The target, the bacterial zinc ABC transporter ATP-binding protein ZnuC: MNIQAQSDEAKLAETGIHEGRDQATLVAAEGVGMSFLGRQILSGVDLIVNRGEIVTLIGLNGSGKSTLARILLGLIQPGAGRVWRAAHLRHGYVPQNITIDPAMPLTLRRFLTLGGKVAEADLMAIMDEVGLPDRLSAQVAGFSGGEIHRAMLARALLREPDFLVLDEPMSGVDVAGQGQLYQLIENVRDRYNCGVLLISHDLHVVMAATDRVICLNHHVCCTGRPDAVVGDPEFRALFGAAVADRLALYHHHHDHDHDAHGDVIPLQDGHGHGGHDHNGHGHD

The starting design, an 86-residue minibinder: MSLNERLKEVVKEGLKEEVERINKKYGVDLSLDDAADIIKEYLMRKLGISDSSESEESLEEIRKELENSREQAERNMKFFAWLLQL

Structure prediction before any mutation:
């Protein structure tokens, strides 16, 4: 990876391009690169995740998404560039599906308290929050994929994270469950005032709770609001025009039911007033 | 001291070094007490040991099975450590 790019990106990160913003920066990648056996996994990646922001990292399998997430979490070191992390950052990481030995007597209670004692009131509250009431005595080995994701999220939330990373949270979840999980992610972002990084190769994740999309193919191909990204030529080249057109339709349908912050303002005035066409050709 | 408590202490003694090694290797703070509770119950189910079982025989069975299942216990400890890294 390029050492000179690292120096330039360090100056950029320090110039306060995020100074004076209403949100505190939680993590920033600056010229991040990573190679394995001479093959570049990541090249010159710049990104920022702010408190209160839901950022979705999309890309095909093998695009470097999981590697970048681990670098941002501090679980591995970048091969080039640097990562800035806010002081005393508390992270939560919800990985893709896990395999639990069916013979292991692992109730949800044990699963949630393995890292330390948790007051009964806090257990009850987190279970209500993630939508698993009255399940503390159930064996997690018997949980559906959606239930496992909610349980993993509960574990992460009990640590009160500033920065939450969700790796492929919609994988193996049916359409109804995906909608509920999107809503839960929005509620978590709002309640904990945390920054959220969603990682997916499933493009439906751009539909709902995302403030900003980052398209990754070893480098940042495009970034922006969901409606701008689905119209971006690089996005359309990578994922296909037909897929981009379907996502634009979903985003149009969804926009008028959603405001940015759950304000008391009428819902009909969300970020879209309806009538958005997808915009590989222009903006609404 | 109840059979359950005695069985837990046997399991704790048998897992102590592995838990310490896992904590050092992965930089986590896995509770020996919590790990021992789970592994004790796993072993009791496998061996058919209940609260009414004969104490000294049950203790010896647990010791033997913990050694015979050492690789499985190590996999379980690594899974717990992995959860704690998240």
């Amino acid at each position: 990876m390029n050492i000179q790019a690292q120096s330039d990106e360090a100056k950029l990160a320090e110039t306060g391009i995020h100074e004076g913003r209403d949100q505190a920066t939680l993590v920033a990648a600056e010229g991040v690169g990573m190679s394995f056996l001479g093959r570049q996994i990541l090249s010159g990646v710049d990104l920022i995740v702010n408190r209160g922001e839901i950022v979705t990292l999309i890309g095909l399998n093998g695009s470097g998404k999981s590697t970048l997430a681990r670098i941002l979490l501090g679980l591995i070191q970048p091969g080039a560039g640097r990562v800035w992390r806010a002081a005393h950052l508390r992270h939560g990481y919800v990985p893709q599906n896990i395999t639990i030995d069916p013979a292991m007597p692992l109730t949800l209670r044990r699963f949630l308290t393995l890292g330390g004692k948790v007051a009964e009131a806090d257990l009850m509250a987190i279970m209500d929050e993630v939508g698993l009431p009255d399940r503390l005595s159930a064996q997690v080995a018997g949980f559906s994929g959606g239930e496992i994701h909610r349980a993993m999220l509960a574990r992460a939330l009990l640590r009160e994270p500033d920065f939450l990373v969700l790796d492929e949270p919609m994988s193996g979840v049916d359409v109804a469950g995906q909608g509920q999980l999107y809503q839960l992610i929005e509620n978590v972002r709002d309640r904990y005032n945390c920054g959220v990084l969603l990682i997916s190769h499933d493009l439906h994740v751009v539909m709902a709770a995302t403030d900003r999309v980052i398209c990754l193919n070893h480098h940042v191909c495009c970034t922006g609001r969901p409606d701008a990204v689905v119209g971006d030529p690089e996005f359309r080249a990578l994922f296909g025009a037909a897929v981009a057109d379907r996502l634009a339709l979903y985003h149009h349908h969804h926009d008028h039911d959603h405001d940015a912050h759950g304000d008391v303002i009428p819902l009909q005035d969300g970020h879209g007033h309806g009538g958005h066409d997808h915009n590989g050709h222009g903006h609404d | 001291m109840s059979l359950n408590e005695r069985l837990k202490e046997v399991v704790k003694e048998g897992l102590k070094e592995e838990v310490e090694r896992i904590n050092k290797k992965y930089g986590v703070d896995l509770s020996l007490d919590d790990a021992a509770d789970i592994i004790k119950e796993y072993l009791m189910r496998k061996l058919g040991i209940s609260d009414s079982s004969e104490s000294e025989e049950s203790l010896e069975e647990i010791r033997k099975e913990l050694e015979n299942s050492r690789e499985q216990a190590e996999r379980n400890m690594k899974f717990f450590a992995w959860l704690l890294q998240l």

The site was a largely hydrophobic target surface running from Tyr93 through Met104 to Leu114, joined by Met152 and flanked by Asp101, Arg110 and Arg155. The binder met it mainly with helices 2 and 3. All structures and binding effects here were computed; none came from measurements.

Each trial was built on and compared with the reference, the best design up to that point. Mutations were always in the binder, and residues numbered above 86 belong to the target.

## Trial 1

Glu41Gln and Arg45Val changed two helix 2 residues lying against target Pro105; Glu41 also formed a salt bridge with Arg110. Should both be made, the prediction ran, recognition would continue essentially unaltered. Neither replacement held a steady contact, but binder Asp37 paired with Arg110, perhaps compensating.

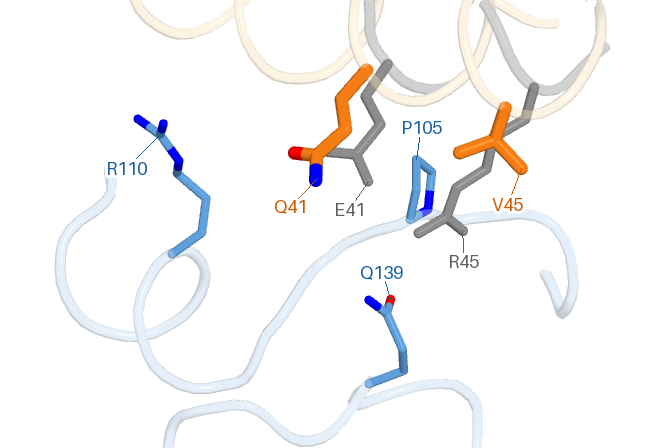
Glu41Gln and Arg45Val near Pro105 and Arg110, with old side chains gray, new ones orange and target residues blue. In every panel, a dashed line is a polar contact in that particular model; a bond that most other predictions lack is treated as absent in the text.

## Trial 2

Glu41Asp shortened Arg110's partner, while Leu83Phe and Leu84Phe enlarged two helix 3 residues. Leu83 had nestled against target Phe111, Met152 and Arg155; Leu84 only grazed the surface. For this variant, predicted affinity declined sharply. Asp41 kept the salt bridge and Phe84 met Leu114 and Gly115, but Phe83 lost the backbone hydrogen bond to Arg155, suggesting crowding.

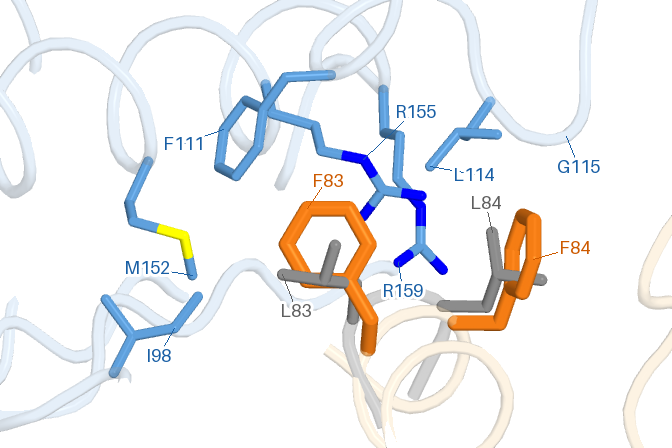
Leu83Phe and Leu84Phe with target Phe111, Leu114, Met152 and Arg155.

## Trial 3

Ile38Tyr replaced a side chain resting on target Met104, Pro105 and Arg110, alongside Glu41Leu at the salt bridge and Gln72Lys at a hydrogen bond to Asp101. So altered, the binder was predicted to bind far less readily. Lys72 paired with Asp101, but Tyr38 touched only Leu106 and Leu41 lost Arg110, probably loosening helix 2.

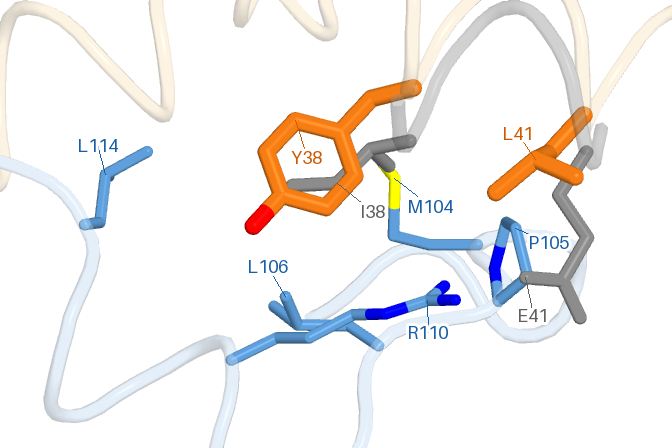
Ile38Tyr and Glu41Leu with target Pro105, Leu106 and Arg110.

## Trial 4

Tyr42Met, Phe80Ala and Leu83Glu changed residues packed against target Ala103 and Pro105, Met104 and Leu114, and the Phe111 patch, respectively. Together they probably impaired binding severely, by the calculation. The binder could not be placed reliably, so I can only suspect the lost rings and a charge facing hydrophobic surface.

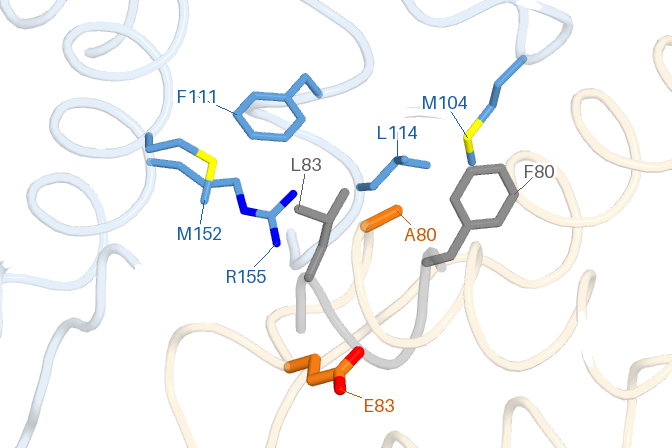
Leu83Glu and Phe80Ala with target Met104, Phe111, Leu114 and Met152.

## Trial 5

Ile49Met altered a loop residue without steady target contact, and Asn76Ile one that leaned on Met104. In a word, the prediction was neutral. Ile76 still met Met104 and Met49 stayed uninvolved, so position 76 seemed to tolerate a hydrophobic side chain.

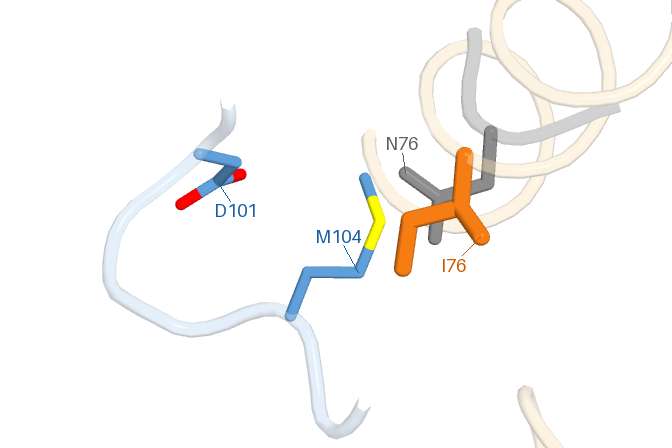
Asn76Ile beside target Asp101 and Met104.

## Trial 6

Arg45Lys changed a contact with target Pro105, and Phe79His a ring lying on Ile98 and Ile100. Were both made, recognition was expected to deteriorate. Lys45 let go of Pro105; His79 kept Ile100 and hydrogen-bonded to the Thr99 backbone, but lost Ile98. The polar bond may not have repaid the lost hydrophobic packing.

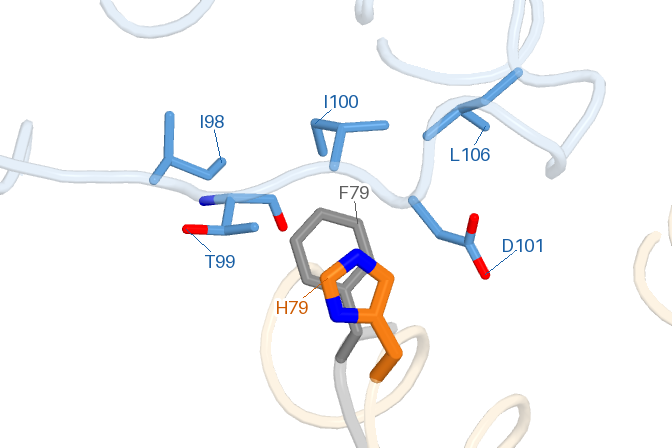
Phe79His with target Ile98, Thr99 and Ile100.

## Trial 7

Phe79Met and Phe80Asn removed neighbouring rings that covered target Ile98, Ile100, Met104 and Leu114. For this pair, computed affinity fell steeply. Neither new residue held the target, the binder shifted, and Leu83 left Phe111. The rings had apparently helped seat helix 3.

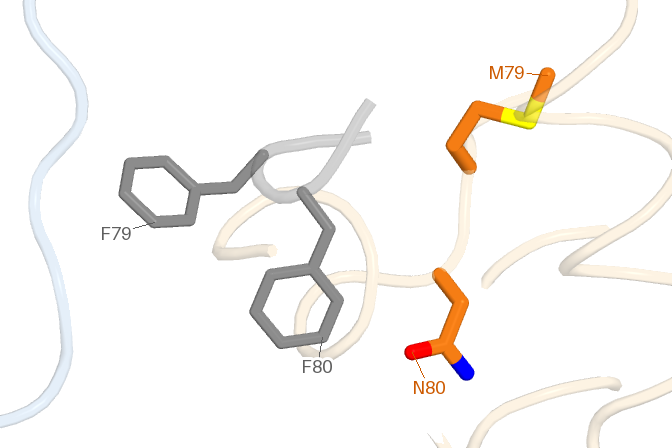
Phe79Met and Phe80Asn, with the old binder superimposed on the new pose.

## Trial 8

Asn68Arg changed a residue with no lasting contact, and Gln72Lys the hydrogen-bond partner of target Asp101. Carrying both, the binder was predicted to bind more readily, and it replaced the starting design as the reference. Lys72 formed a salt bridge with Asp101 and touched Met104, while binder Asn76 gained a hydrogen bond to Asp101. Arg68 stayed unengaged, making lysine the likelier contributor, though neither was tested alone.

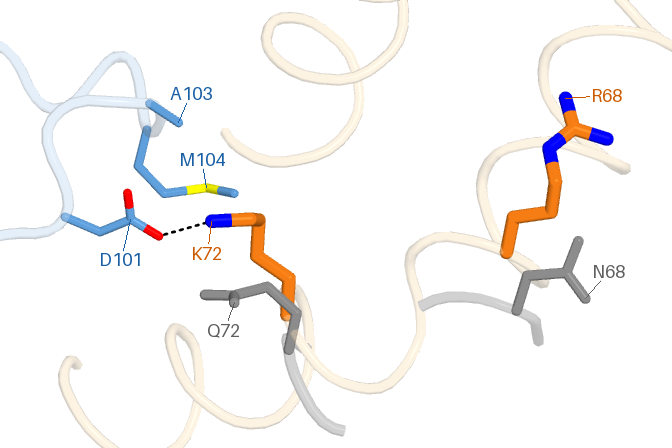
Gln72Lys and Asn68Arg with target Asp101, Ala103 and Met104.

## Trial 9

Asn76Leu, Phe79Ile and Leu84Asp came together. Asn76 had contacted target Asp101 and Met104, Phe79 had covered Ile100, and Leu84 had touched Leu114, its backbone bonding to Arg159. The likely result was greatly impaired binding in the model. Asp84 paired with Arg155, but Leu76 could not hydrogen-bond to Asp101 and Ile79 moved off Ile100; those losses presumably outweighed the new salt bridge.

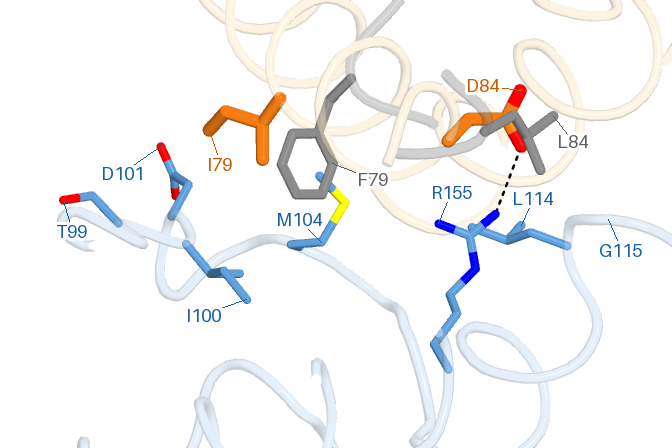
Leu84Asp and Phe79Ile with target Ile100, Met104, Leu114 and Arg155.

## Trial 10

Asp34Glu lengthened a residue brushing target Thr113 and Leu114, and Glu41Ile removed the acid paired with Arg110. My one-word summary of the prediction would be worse. Glu34 remained peripheral, and Ile41 kept only Pro105. Binder Asp37 took over Arg110, as in the neutral first trial, so losing the original bridge did not fully explain the result.

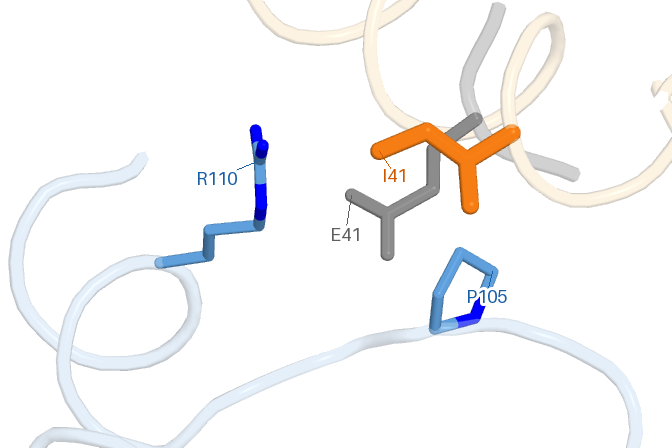
Glu41Ile beside target Pro105 and Arg110.

## Trial 11

Phe79Val shrank the contact with target Ile100, and Leu83Pro replaced the leucine on Phe111 and Met152. Should both be introduced, the model indicated, recognition would deteriorate greatly. The binder moved, with the Val79 backbone bonding to Arg155 and Pro83 meeting Tyr93 and Met152. Proline may have distorted the helix while valine left too little bulk.

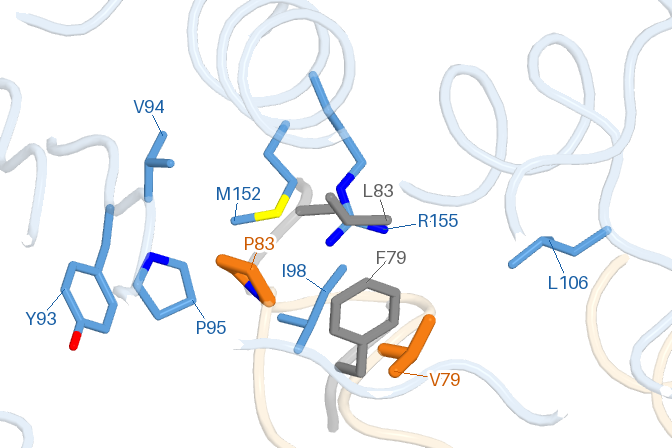
Leu83Pro and Phe79Val near target Tyr93, Met152 and Arg155, with the old binder superimposed on the new pose.

## Trial 12

Asn76Phe replaced the asparagine on target Asp101 and Met104, Phe80Met the ring on Leu106 and Leu114, and Gln85Arg a residue skimming His91 and Arg159. For this variant, predicted affinity improved, and it became the reference. Phe76 spread across Asp101, Ala103 and Met104, Met80 spanned Met104 and Leu114, and Arg85 merely grazed target Leu75. Binder Ile38 and Phe79 also reached Met104, so repacking around that methionine plausibly helped, although no mutation was isolated.

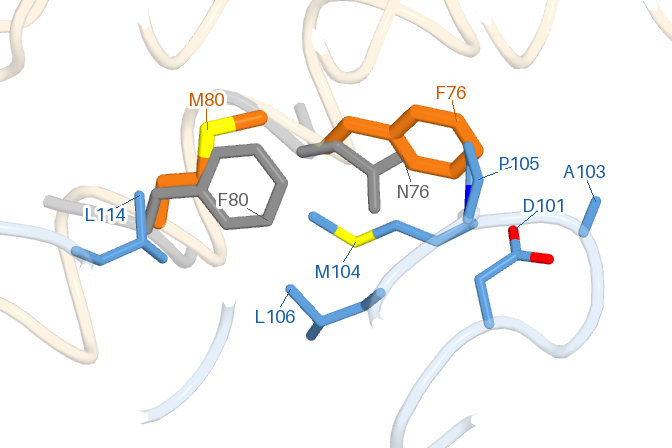
Asn76Phe and Phe80Met with target Asp101, Ala103, Met104 and Leu114.

## Trial 13

Phe79Trp enlarged the ring on target Ile100 and Met104, and Leu86Phe the terminal residue contacting His91, Tyr93 and Pro95. With these in place, the binder was expected to bind much as before. Trp79 added Leu106, Phe111 and a hydrogen bond to the Thr99 backbone, and Phe86 reached target Leu75. Losing the backbone bond to His91 and Met80's contact with Met104 may have offset this.

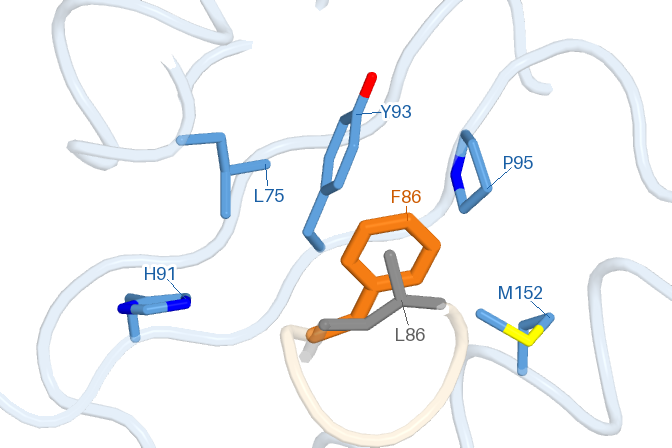
Leu86Phe with target Leu75, His91, Tyr93 and Pro95.

## Trial 14

Lys16Arg and Lys25Glu lay on helix 1, outside the interface, while Ile38Val trimmed the residue on target Met104, Pro105 and Arg110. They probably made little difference to modelled binding. Val38 preserved those contacts, suggesting the extra methyl group was dispensable.

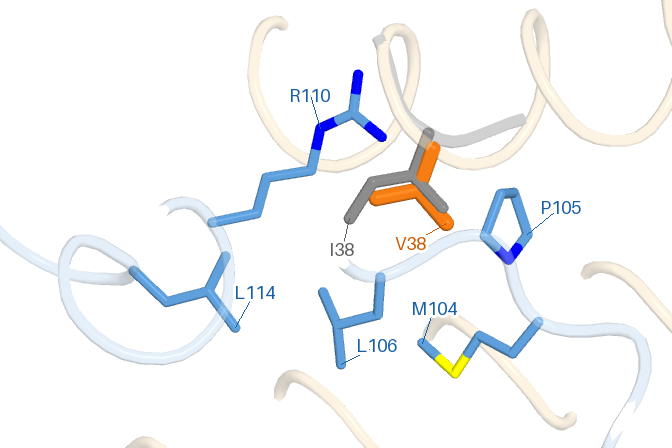
Ile38Val with target Met104, Pro105 and Arg110.

## Trial 15

Ile38Trp enlarged that same residue, and Phe76Lys replaced the ring over target Asp101, Ala103 and Met104. Put briefly, the prediction was much worse. Trp38 left Pro105 for Leu106 and Leu114, and Lys76 took the Asp101 salt bridge from binder Lys72. Packing was apparently disturbed with no net gain in charge pairing.

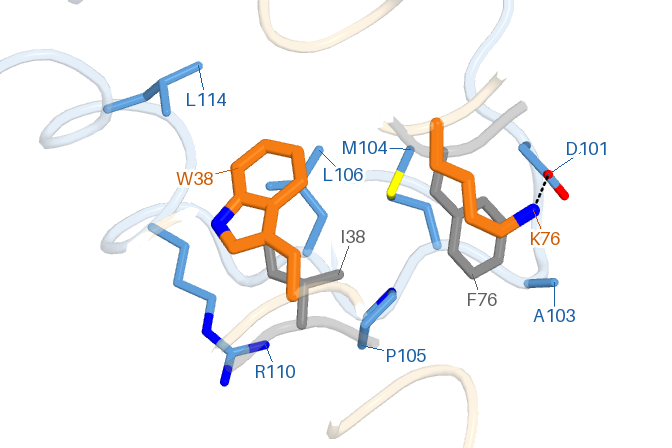
Ile38Trp and Phe76Lys with target Asp101, Met104, Pro105 and Leu114.

## Trial 16

Phe79Trp returned with Met80Val; the old residues had shared target Met104 and touched Ile100 and Leu114, respectively. Were both made, recognition was predicted to remain about the same. Trp79 again extended to Thr99, Leu106 and Phe111 while Val80 kept only Leu114, perhaps an even trade. Binder Asp34 and Asp37 replaced Glu41 as Arg110's partners.

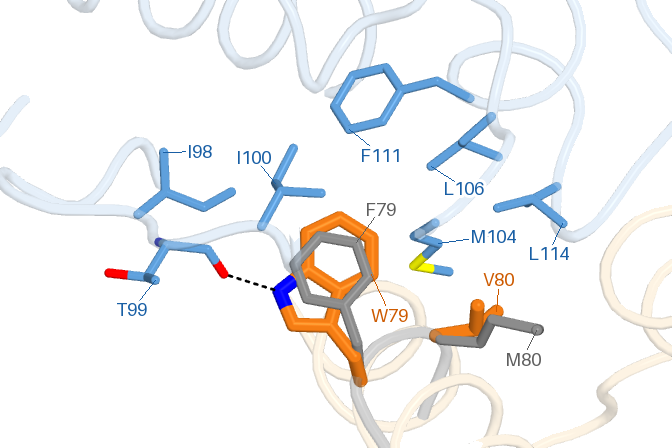
Phe79Trp and Met80Val with target Thr99, Ile100, Phe111 and Leu114.

## Trial 17

Phe79His and Leu86Phe changed the ring on target Ile100 and Met104 and the leucine on Tyr93 and Pro95. For this combination, computed affinity declined. His79 kept its neighbours and bonded to the Thr99 backbone, while Phe86 reached Met152 as binder Leu83 lost it. Since Leu86Phe had been tolerated beside tryptophan, the smaller, more polar histidine was the likelier cause.

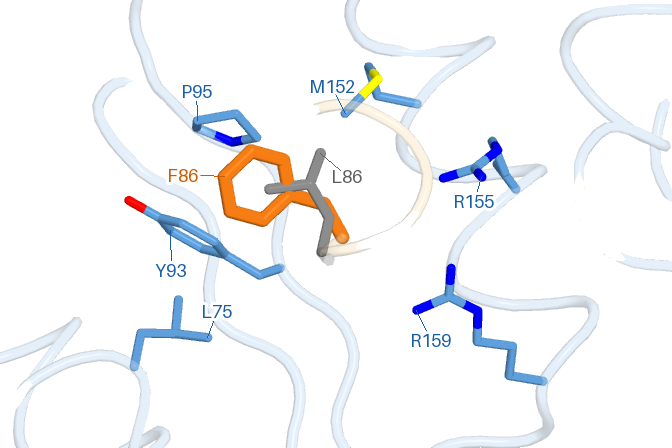
Leu86Phe with target Leu75, Tyr93, Pro95 and Met152.

## What the target wants

The best design came from trial 12: MSLNERLKEVVKEGLKEEVERINKKYGVDLSLDDAADIIKEYLMRKLGISDSSESEESLEEIRKELERSREKAERFMKFMAWLLRL

It carried Asn68Arg, Gln72Lys, Asn76Phe, Phe80Met and Gln85Arg, and was predicted to bind far better than the start, with a confidently modelled interface.

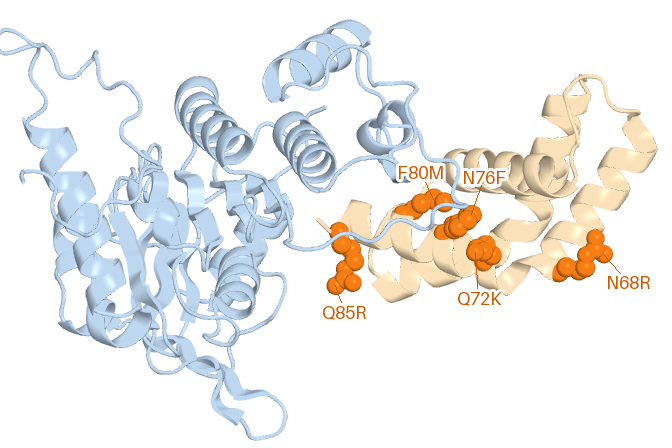
The final complex, with the target pale blue, the binder pale orange and the mutated side chains as orange spheres.

The predictions favored a hydrophobic face on binder helix 3: phenylalanine at 76 and methionine at 80 around target Met104, phenylalanine or tryptophan at 79 over Ile100, and leucine at 83 against Phe111 and Met152. Binder Trp82 and Leu86 extended that face to Pro95. On helix 2, they favored compact isoleucine or valine at 38, with Tyr42 retained on Pro105. The preferred charges were complementary: lysine at 72 for Asp101 and an acid such as Glu41 for Arg110.

They disfavored variants with large aromatics at 38, histidine or non-aromatic residues at 79, alanine or asparagine at 80, or any tested replacement of Leu83. Because mutations always came in groups, these preferences remain inferences, but a new hydrogen bond or salt bridge repeatedly failed to rescue predicted binding when hydrophobic packing was disturbed.